Designing a minibinder against the flagellar protein FliS

The binder covers a mostly helical surface of FliS from Hyphomicrobiales, where hydrophobic side chains lie among charged and polar ones, with loops at the edge. It has 70 residues and meets this surface with two helices and the loop between them. All structures and binding effects here are computed, so treat them as predictions rather than measurements.

Target sequence: MSTAYSSAISAYRKATTAVPPLSAVVLLYDEVLNSVVHAACHVRDKEFEQAHVRTQKAVTILKGLRQNLDMEAGGEVSEQLLDTYSKNILALNTTIGKKDAVERYKSIAAGLLELRNAWSKMTPFSERDADMLFIDIDGTREDTPATAGSAV

Starting binder: SSEKIKEMEKKLERVKAAVRIMRRNIKKSKMSEEEQEEFNEALDDAEDSFQDFYERFVKAVKAAEEAEEQ

The two are predicted to dock like this:
């Protein structure tokens, strides 16, 4: 019995009145992760308007998750999640336009993925692998020597 | 029908209930109308994703039961 799991369930208890709502939370996290990955791909490809759209979708979902924390089961864990969502919203809103934007998106996604996978242990969903999540951002990364060989 | 299918159906109903509660909560929020609409769309997508997962789960359970009987 993990203290983190008990606290996580309590943070969304109002939405789960009789049963944990964590499957819905995990699915919303997956939408955030997918949007952040798409934003990173768009920045890599210099498609900045599309990157902004994807970034704002991620921000909006995090705001909705934050709003649903309403803390009535509350306590310190709900405060920690509120802080986490607020920091990730700020990080997302300040990422586009930075020279290292792709790395910033990956860092944000990695942190949210860890939390998503912690939630998923209480749901039917399997953990997601970070390397598989980032495969579209890295493109053909296995082509480091092969890209040089293939391209030439 | 398998007890596994009945348990997953209960989880599907719980997801639908959670989505309804989350819609109610954001309606009370300071999120803009546009942000609320976008979050509600994300909730629709989450519910649809679990429905699809449920349907695939049922098919897989039934296929496994049929293979064992053959």
């Amino acid at each position: 019995m993990s203290t983190a799991y008990s606290s996580a369930i309590s943070a969304y208890r109002k939405a789960t009145t009789a049963v944990p709502p964590l499957s819905a939370v995990v699915l919303l996290y997956d939408e955030v992760l997918n949007s952040v990955v798409h934003a990173a791909c768009h920045v890599r490809d210099k498609e900045f308007e599309q990157a902004h759209v994807r970034t704002q979708k991620a921000v909006t979902i995090l705001k909705g998750l934050r709003q649903n924390l309403d803390m009535e089961a509350g306590g310190e864990v709900s405060e920690q999640l509120l802080d986490t969502y607020s920091k990730n919203i700020l990080a997302l809103n300040t990422t586009i336009g930075k020279k290292d934007a792709v790395e910033r998106y990956k860092s944000i996604a990695a942190g949210l993925l860890e939390l998503r996978n912690a939630w998923s242990k209480m749901t039917p969903f399997s953990e997601r692998d970070a390397d598989m999540l980032f495969i579209d951002i890295d493109g053909t990364r296995e082509d480091t020597p092969a890209t040089a060989g293939s391209a030439v | 029908s398998s007890e596994k299918i009945k348990e997953m159906e209960k989880k599907l109903e719980r997801v639908k209930a959670a989505v309804r509660i989350m819609r109610r909560n954001i309606k009370k929020s300071k999120m803009s109308e546009e942000e609320q609409e976008e979050f509600n769309e994300a909730l629709d997508d989450a519910e649809d994703s679990f429905q699809d997962f449920y349907e695939r789960f049922v098919k897989a359970v039934k296929a496994a039961e049929e293979a064992e009987e053959q």

Each mutant is made from, and compared with, the best design so far, called the template. Mutations are always in the binder.

E35Y replaces a second-helix glutamate that rests against target Thr60 and forms a salt bridge with Lys63. Which way does modelled binding move?

Prediction: Sharply downward. The mutant has no reliable pose, plausibly because a neutral aromatic ring cannot supply the charge that pairs with the lysine.

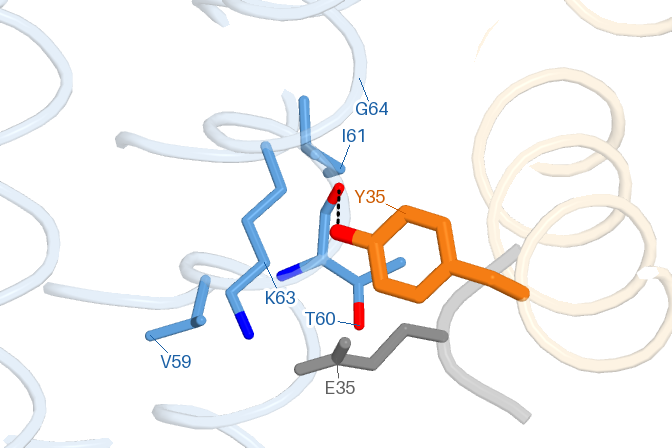
E35Y near target Thr60 and Lys63, with the old side chain gray, the new one orange and target residues blue. These views use one predicted model apiece and draw its polar contacts as dashes; the text follows the consensus of the predictions, so the two can differ.

E35Q turns that glutamate into an amide, while F39Y adds a hydroxyl to a ring lying against target Leu28, Ile61 and Gly64. Is predicted binding up, down or flat?

Prediction: Far down, with no dependable placement. Losing the charge or burying a hydroxyl in a nonpolar patch could each be responsible.

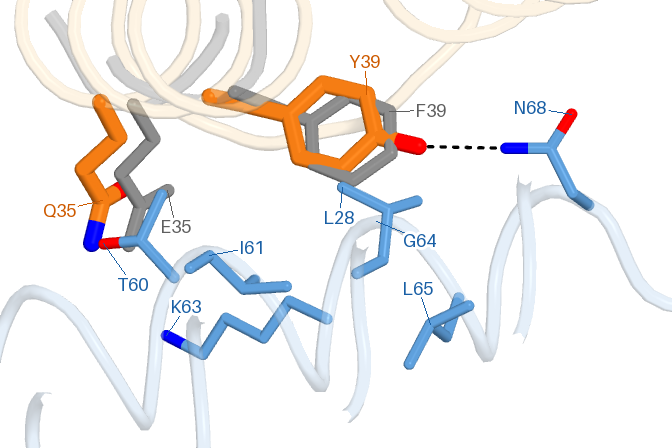
F39Y and E35Q near target Leu28, Thr60, Ile61, Lys63 and Gly64.

A18T enlarges a first-helix alanine touching target Pro21, and F39L shrinks the side chain covering Leu28, Ile61 and Gly64. Is this mutant expected to bind at least as well as the template?

Prediction: No, it falls far short, and its pose is uncertain. Leucine may underfill the ring's space, or threonine may crowd the proline.

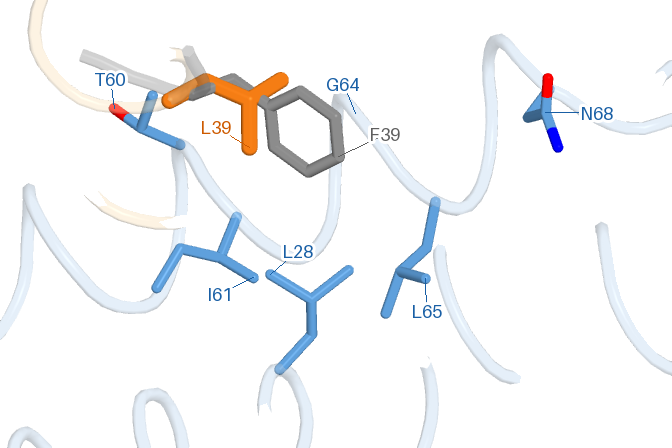
F39L near target Leu28, Ile61 and Gly64.

V15R changes a first-helix valine that grazes target Ser23 and Ala24. M31Q changes a loop methionine lying along Lys63 and Gly64. What is the expected outcome?

Prediction: Binding is likely much impaired, and no trustworthy complex emerges. Both mutations trade a hydrophobic side chain for a polar one, but their effects cannot be separated.

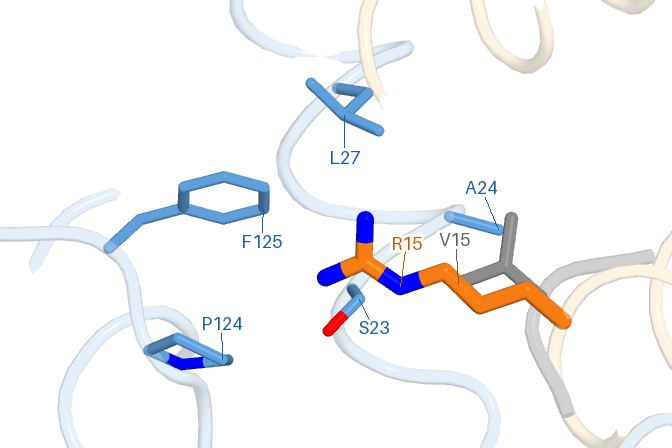
V15R, laid onto the earlier design's pose, near target Ser23, Ala24 and Leu27.

V15I and M31V put branched hydrophobic residues at the same sites, by target Ser23 and Ala24 and by Lys63 and Gly64. Is the pair predicted to enhance affinity, reduce it or leave it alone?

Prediction: Strongly affinity-reducing, again without a settled pose. Hydrophobicity alone seems insufficient: valine may lack methionine's reach, or isoleucine may fit poorly.

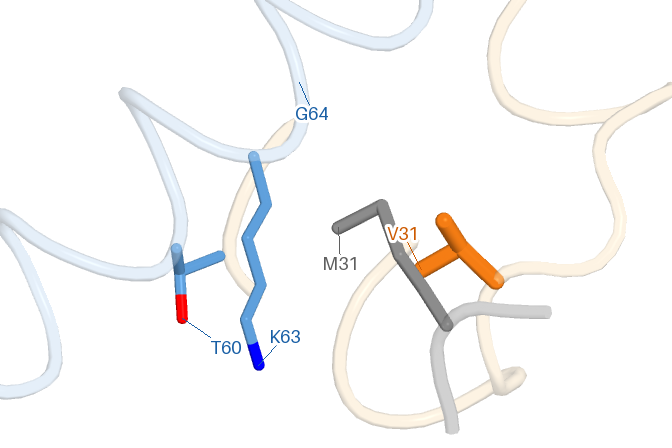
M31V near target Thr60, Lys63 and Gly64.

K11S shortens a first-helix lysine that only brushes target Pro124. In which direction does modelled binding change?

Prediction: No clear change. Serine makes no lasting contact, suggesting that the lysine contributes little. The template stays as it is.

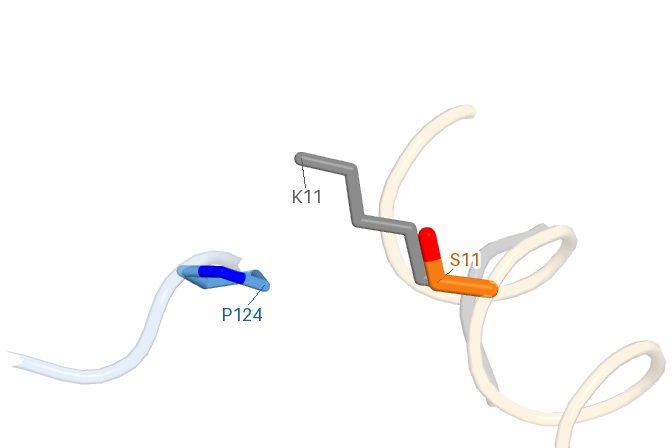
K11S near target Pro124.

S29E puts a charge on a loop position against target Gln67. E38D shortens a second-helix glutamate that touches Lys57 and hydrogen-bonds to Thr60. Up, down or flat for predicted binding?

Prediction: Far down. Glu29 finds no stable partner and Asp38 only skims Thr60. Binder Lys27 gains a backbone hydrogen bond to target Gln67, but binder Glu35 leaves Thr60 and binder Ala46 loses its backbone hydrogen bond to target Glu31. Aspartate may be too short, though S29E could share the blame.

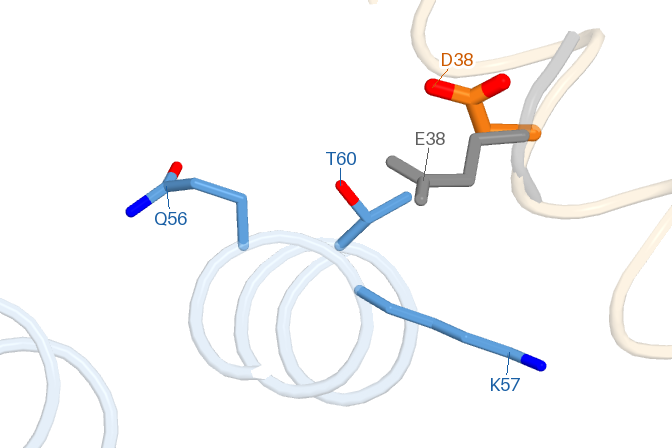
E38D near target Gln56, Lys57 and Thr60.

S29M enlarges the serine beside target Gln67, and D45E lengthens a second-helix aspartate close to the like charge of target Glu31. Does expected binding at least match the template's?

Prediction: No, by a wide margin, and the binder cannot be placed with confidence. A longer acid might increase repulsion, or methionine might crowd the loop.

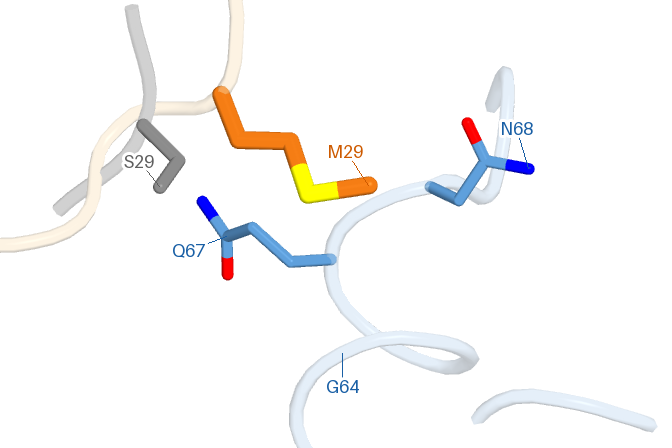
S29M near target Gly64, Gln67 and Asn68.

E35L puts a hydrophobic side chain in place of the glutamate that meets target Thr60 and Lys63. What outcome is expected?

Prediction: Binding is likely severely impaired, with no reliable pose. Leucine, like tyrosine, cannot form the salt bridge, which strengthens the case that charge matters here.

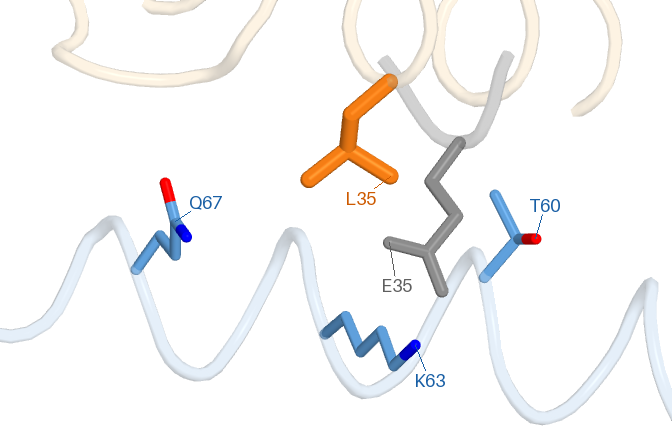
E35L near target Thr60, Lys63 and Gln67.

L43M swaps a second-helix leucine, seated against target Leu28, for a flexible, unbranched residue. How is its predicted effect on affinity classed?

Prediction: Strongly affinity-reducing. Methionine hardly reaches Leu28. Binder Met22 picks up target Pro20, while binder Ala46 loses its backbone hydrogen bond to target Glu31. Leucine's branched shape probably fills this spot more snugly.

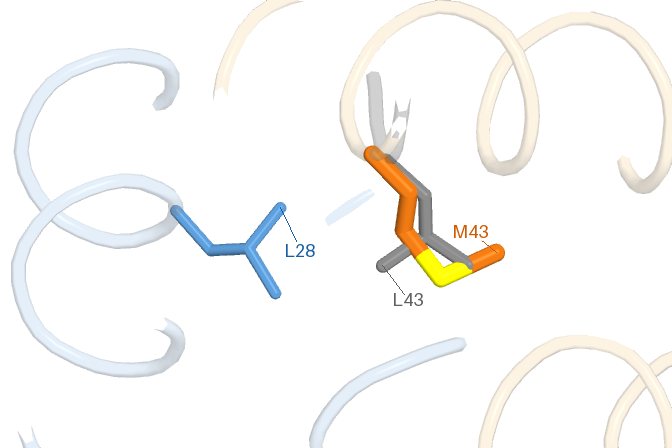
L43M near target Leu28.

F53Y adds a hydroxyl to a second-helix ring resting on target Pro124 and Phe125. Which way does modelled binding go?

Prediction: Upward, and this mutant becomes the template. Tyrosine keeps the same partners, so the contacts do not explain the gain. At this edge of the interface, the hydroxyl may be able to stay in water.

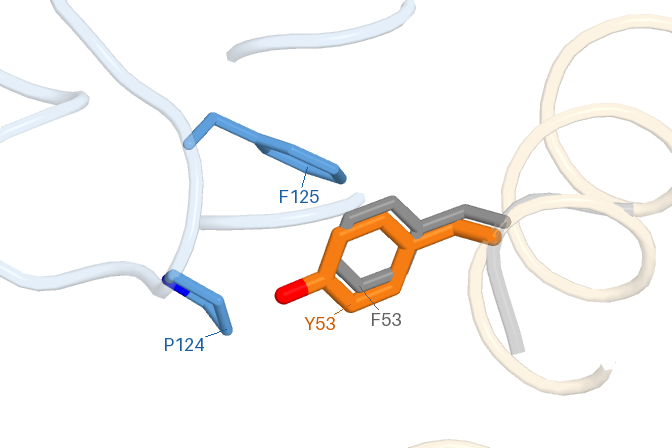
F53Y near target Pro124 and Phe125.

M8L, made on the template that now carries Tyr53, replaces a first-helix methionine touching target Pro124. Is predicted binding up, down or flat?

Prediction: Down. Leucine keeps no steady hold on the target, probably because it lacks the length to reach the proline.

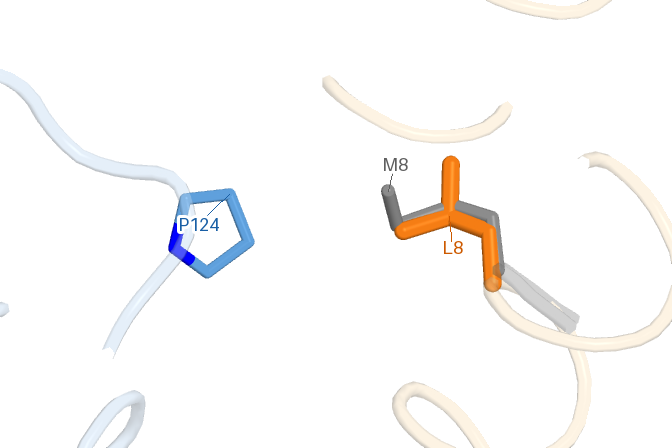
M8L near target Pro124.

E35K reverses the charge of the residue that touches target Thr60 and pairs with Lys63. Is it expected to bind at least as well as the template?

Prediction: No, it falls far below, without a credible pose. Lysine would repel Lys63, but neutral replacements also fare badly, so the missing negative charge is the likelier common cause.

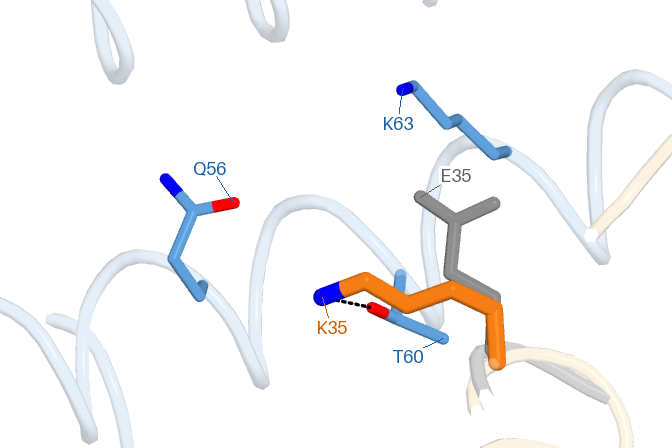
E35K near target Gln56, Thr60 and Lys63.

N25M replaces a first-helix asparagine hydrogen-bonded to target Asn68, and L43M again changes the leucine against Leu28. What is the expected result?

Prediction: Binding is likely much impaired, and the pose is uncertain. Methionine cannot reproduce the amide's hydrogen bond, but L43M is already costly alone, so the effect of N25M remains unknown.

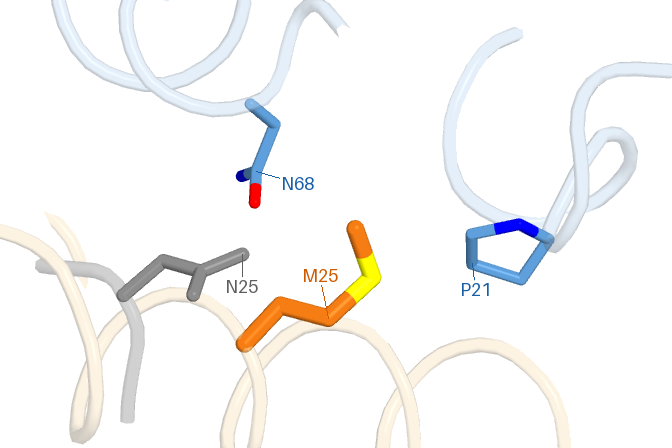
N25M near target Pro21 and Asn68.

S49R replaces a second-helix serine in faint contact with target Leu27, Ala151 and Val152. Is it predicted to enhance affinity, reduce it or be neutral?

Prediction: Affinity-neutral, and it is not carried forward. Arginine lies against Leu27 and forms a salt bridge with target Glu31. The cost of ordering a long side chain and displacing water may cancel the benefit.

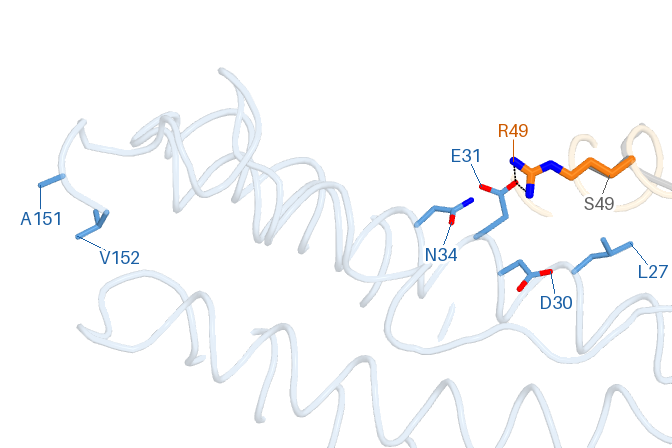
S49R near target Leu27, Glu31, Ala151 and Val152.

A42Y puts a large ring where a second-helix alanine meets target Ile61. In which direction does modelled binding shift?

Prediction: Steeply downward. Tyrosine reaches target Lys57, Thr60 and Ile61, and binder Lys11 settles against Pro124. However, binder Glu35 loses its packing with Thr60, as does Glu38 with Lys57 and Thr60. The ring seems to displace contacts worth more than its own.

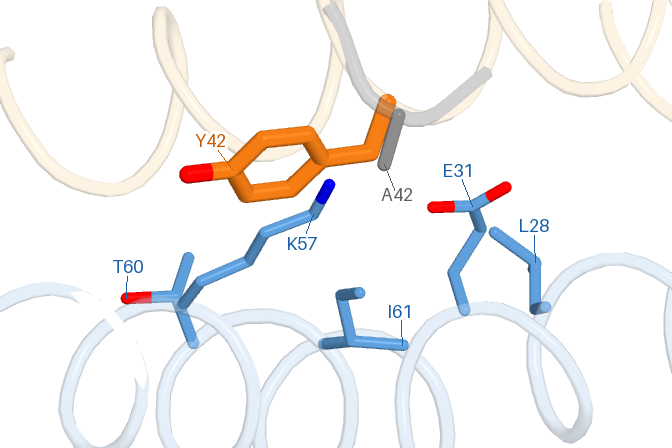
A42Y near target Lys57, Thr60 and Ile61.

I26T changes a first-helix isoleucine that, in this template, lightly touches target Gly64, Gln67 and Asn68. M31F changes the methionine along Lys63 and Gly64. Up, down or flat for predicted binding?

Prediction: Far down. Phenylalanine keeps methionine's partners, but threonine merely grazes Gln67, and binder Asn25 loses its packing against target Asn68. The region around the binder's loop may have loosened, through either mutation or both.

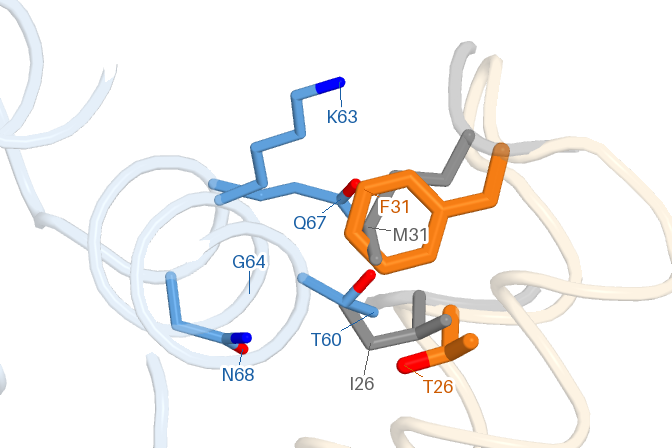
M31F and I26T near target Lys63, Gly64, Gln67 and Asn68.

A18G removes a methyl group that now touches target Pro20 and Pro21. A46V enlarges a second-helix alanine that contacts Leu27 and has a backbone hydrogen bond to target Glu31. Does expected binding at least equal the template's?

Prediction: Yes, it surpasses it, and both mutations join the template. Gly18 just brushes Pro21, while Val46 gives up the hydrogen bond and nestles against Ala24, Leu27 and Leu28. Fuller hydrophobic packing is a plausible reason, though neither mutation is tested alone.

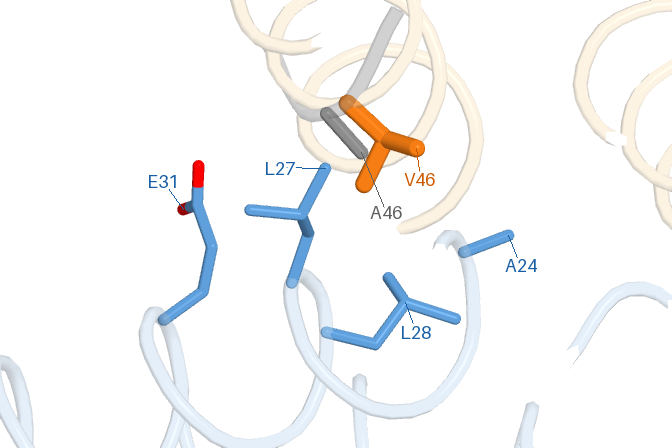
A46V near target Ala24, Leu27, Leu28 and Glu31.

F50I replaces a second-helix ring touching target Ser23, Leu27 and Phe125, and Y53M replaces the ring on Pro124 and Phe125. What outcome is expected?

Prediction: Binding is likely impaired. Ile50 keeps only Leu27, Met53 keeps only Phe125, and binder Met8 loses Pro124. The aromatic pair seems to cover this patch better, although each ring's share is unknown.

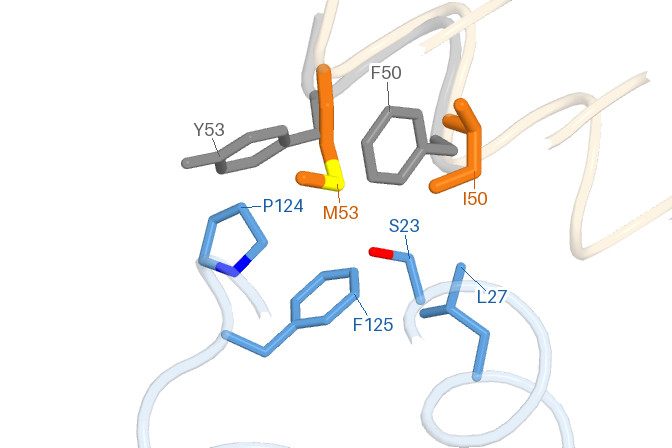
F50I and Y53M near target Ser23, Leu27, Pro124 and Phe125.

The best design overall carries A18G, A46V and F53Y. Its interface is modelled with confidence, and it is predicted to bind better than the starting binder.

Final binder: SSEKIKEMEKKLERVKAGVRIMRRNIKKSKMSEEEQEEFNEALDDVEDSFQDYYERFVKAVKAAEEAEEQ

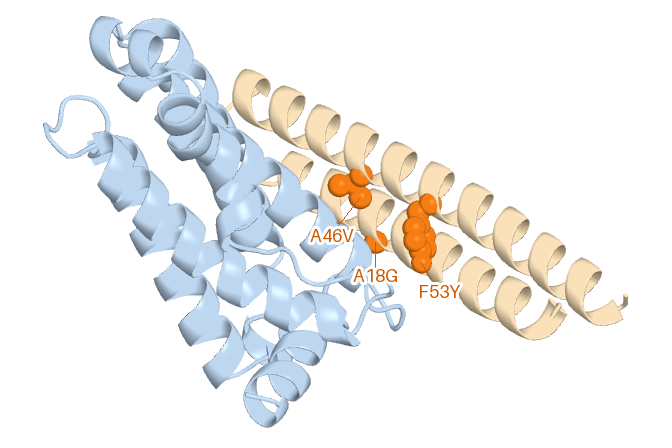
The final complex, with the target pale blue, the binder pale orange and side chains that differ from the start as orange spheres.

What does this target want from a binder? The predictions favor a closely fitted hydrophobic center, with binder Leu43 against target Leu28 and a small Ala42 against Ile61. They also favor Val46 over target Ala24, Leu27 and Leu28, though only tested together with Gly18. At the Pro124 and Phe125 end, they favor a long Met8 and tyrosine at binder position 53.

On the polar side, the clearest preference is for binder Glu35 opposite target Lys63. Mutants with paired changes give weaker support for keeping binder Phe39 and Phe50 as aromatic contacts, Ile26 and Met31 near target Gly64, and Asn25 and Glu38 as hydrogen-bond partners for target Asn68 and Thr60.

Binder positions 11 and 49 tolerate the substitutions tried, with no predicted gain. The changes to avoid, on these predictions, are removing the negative charge at 35, adding a bulky ring at 42, and exchanging leucine and methionine at 8 or 43.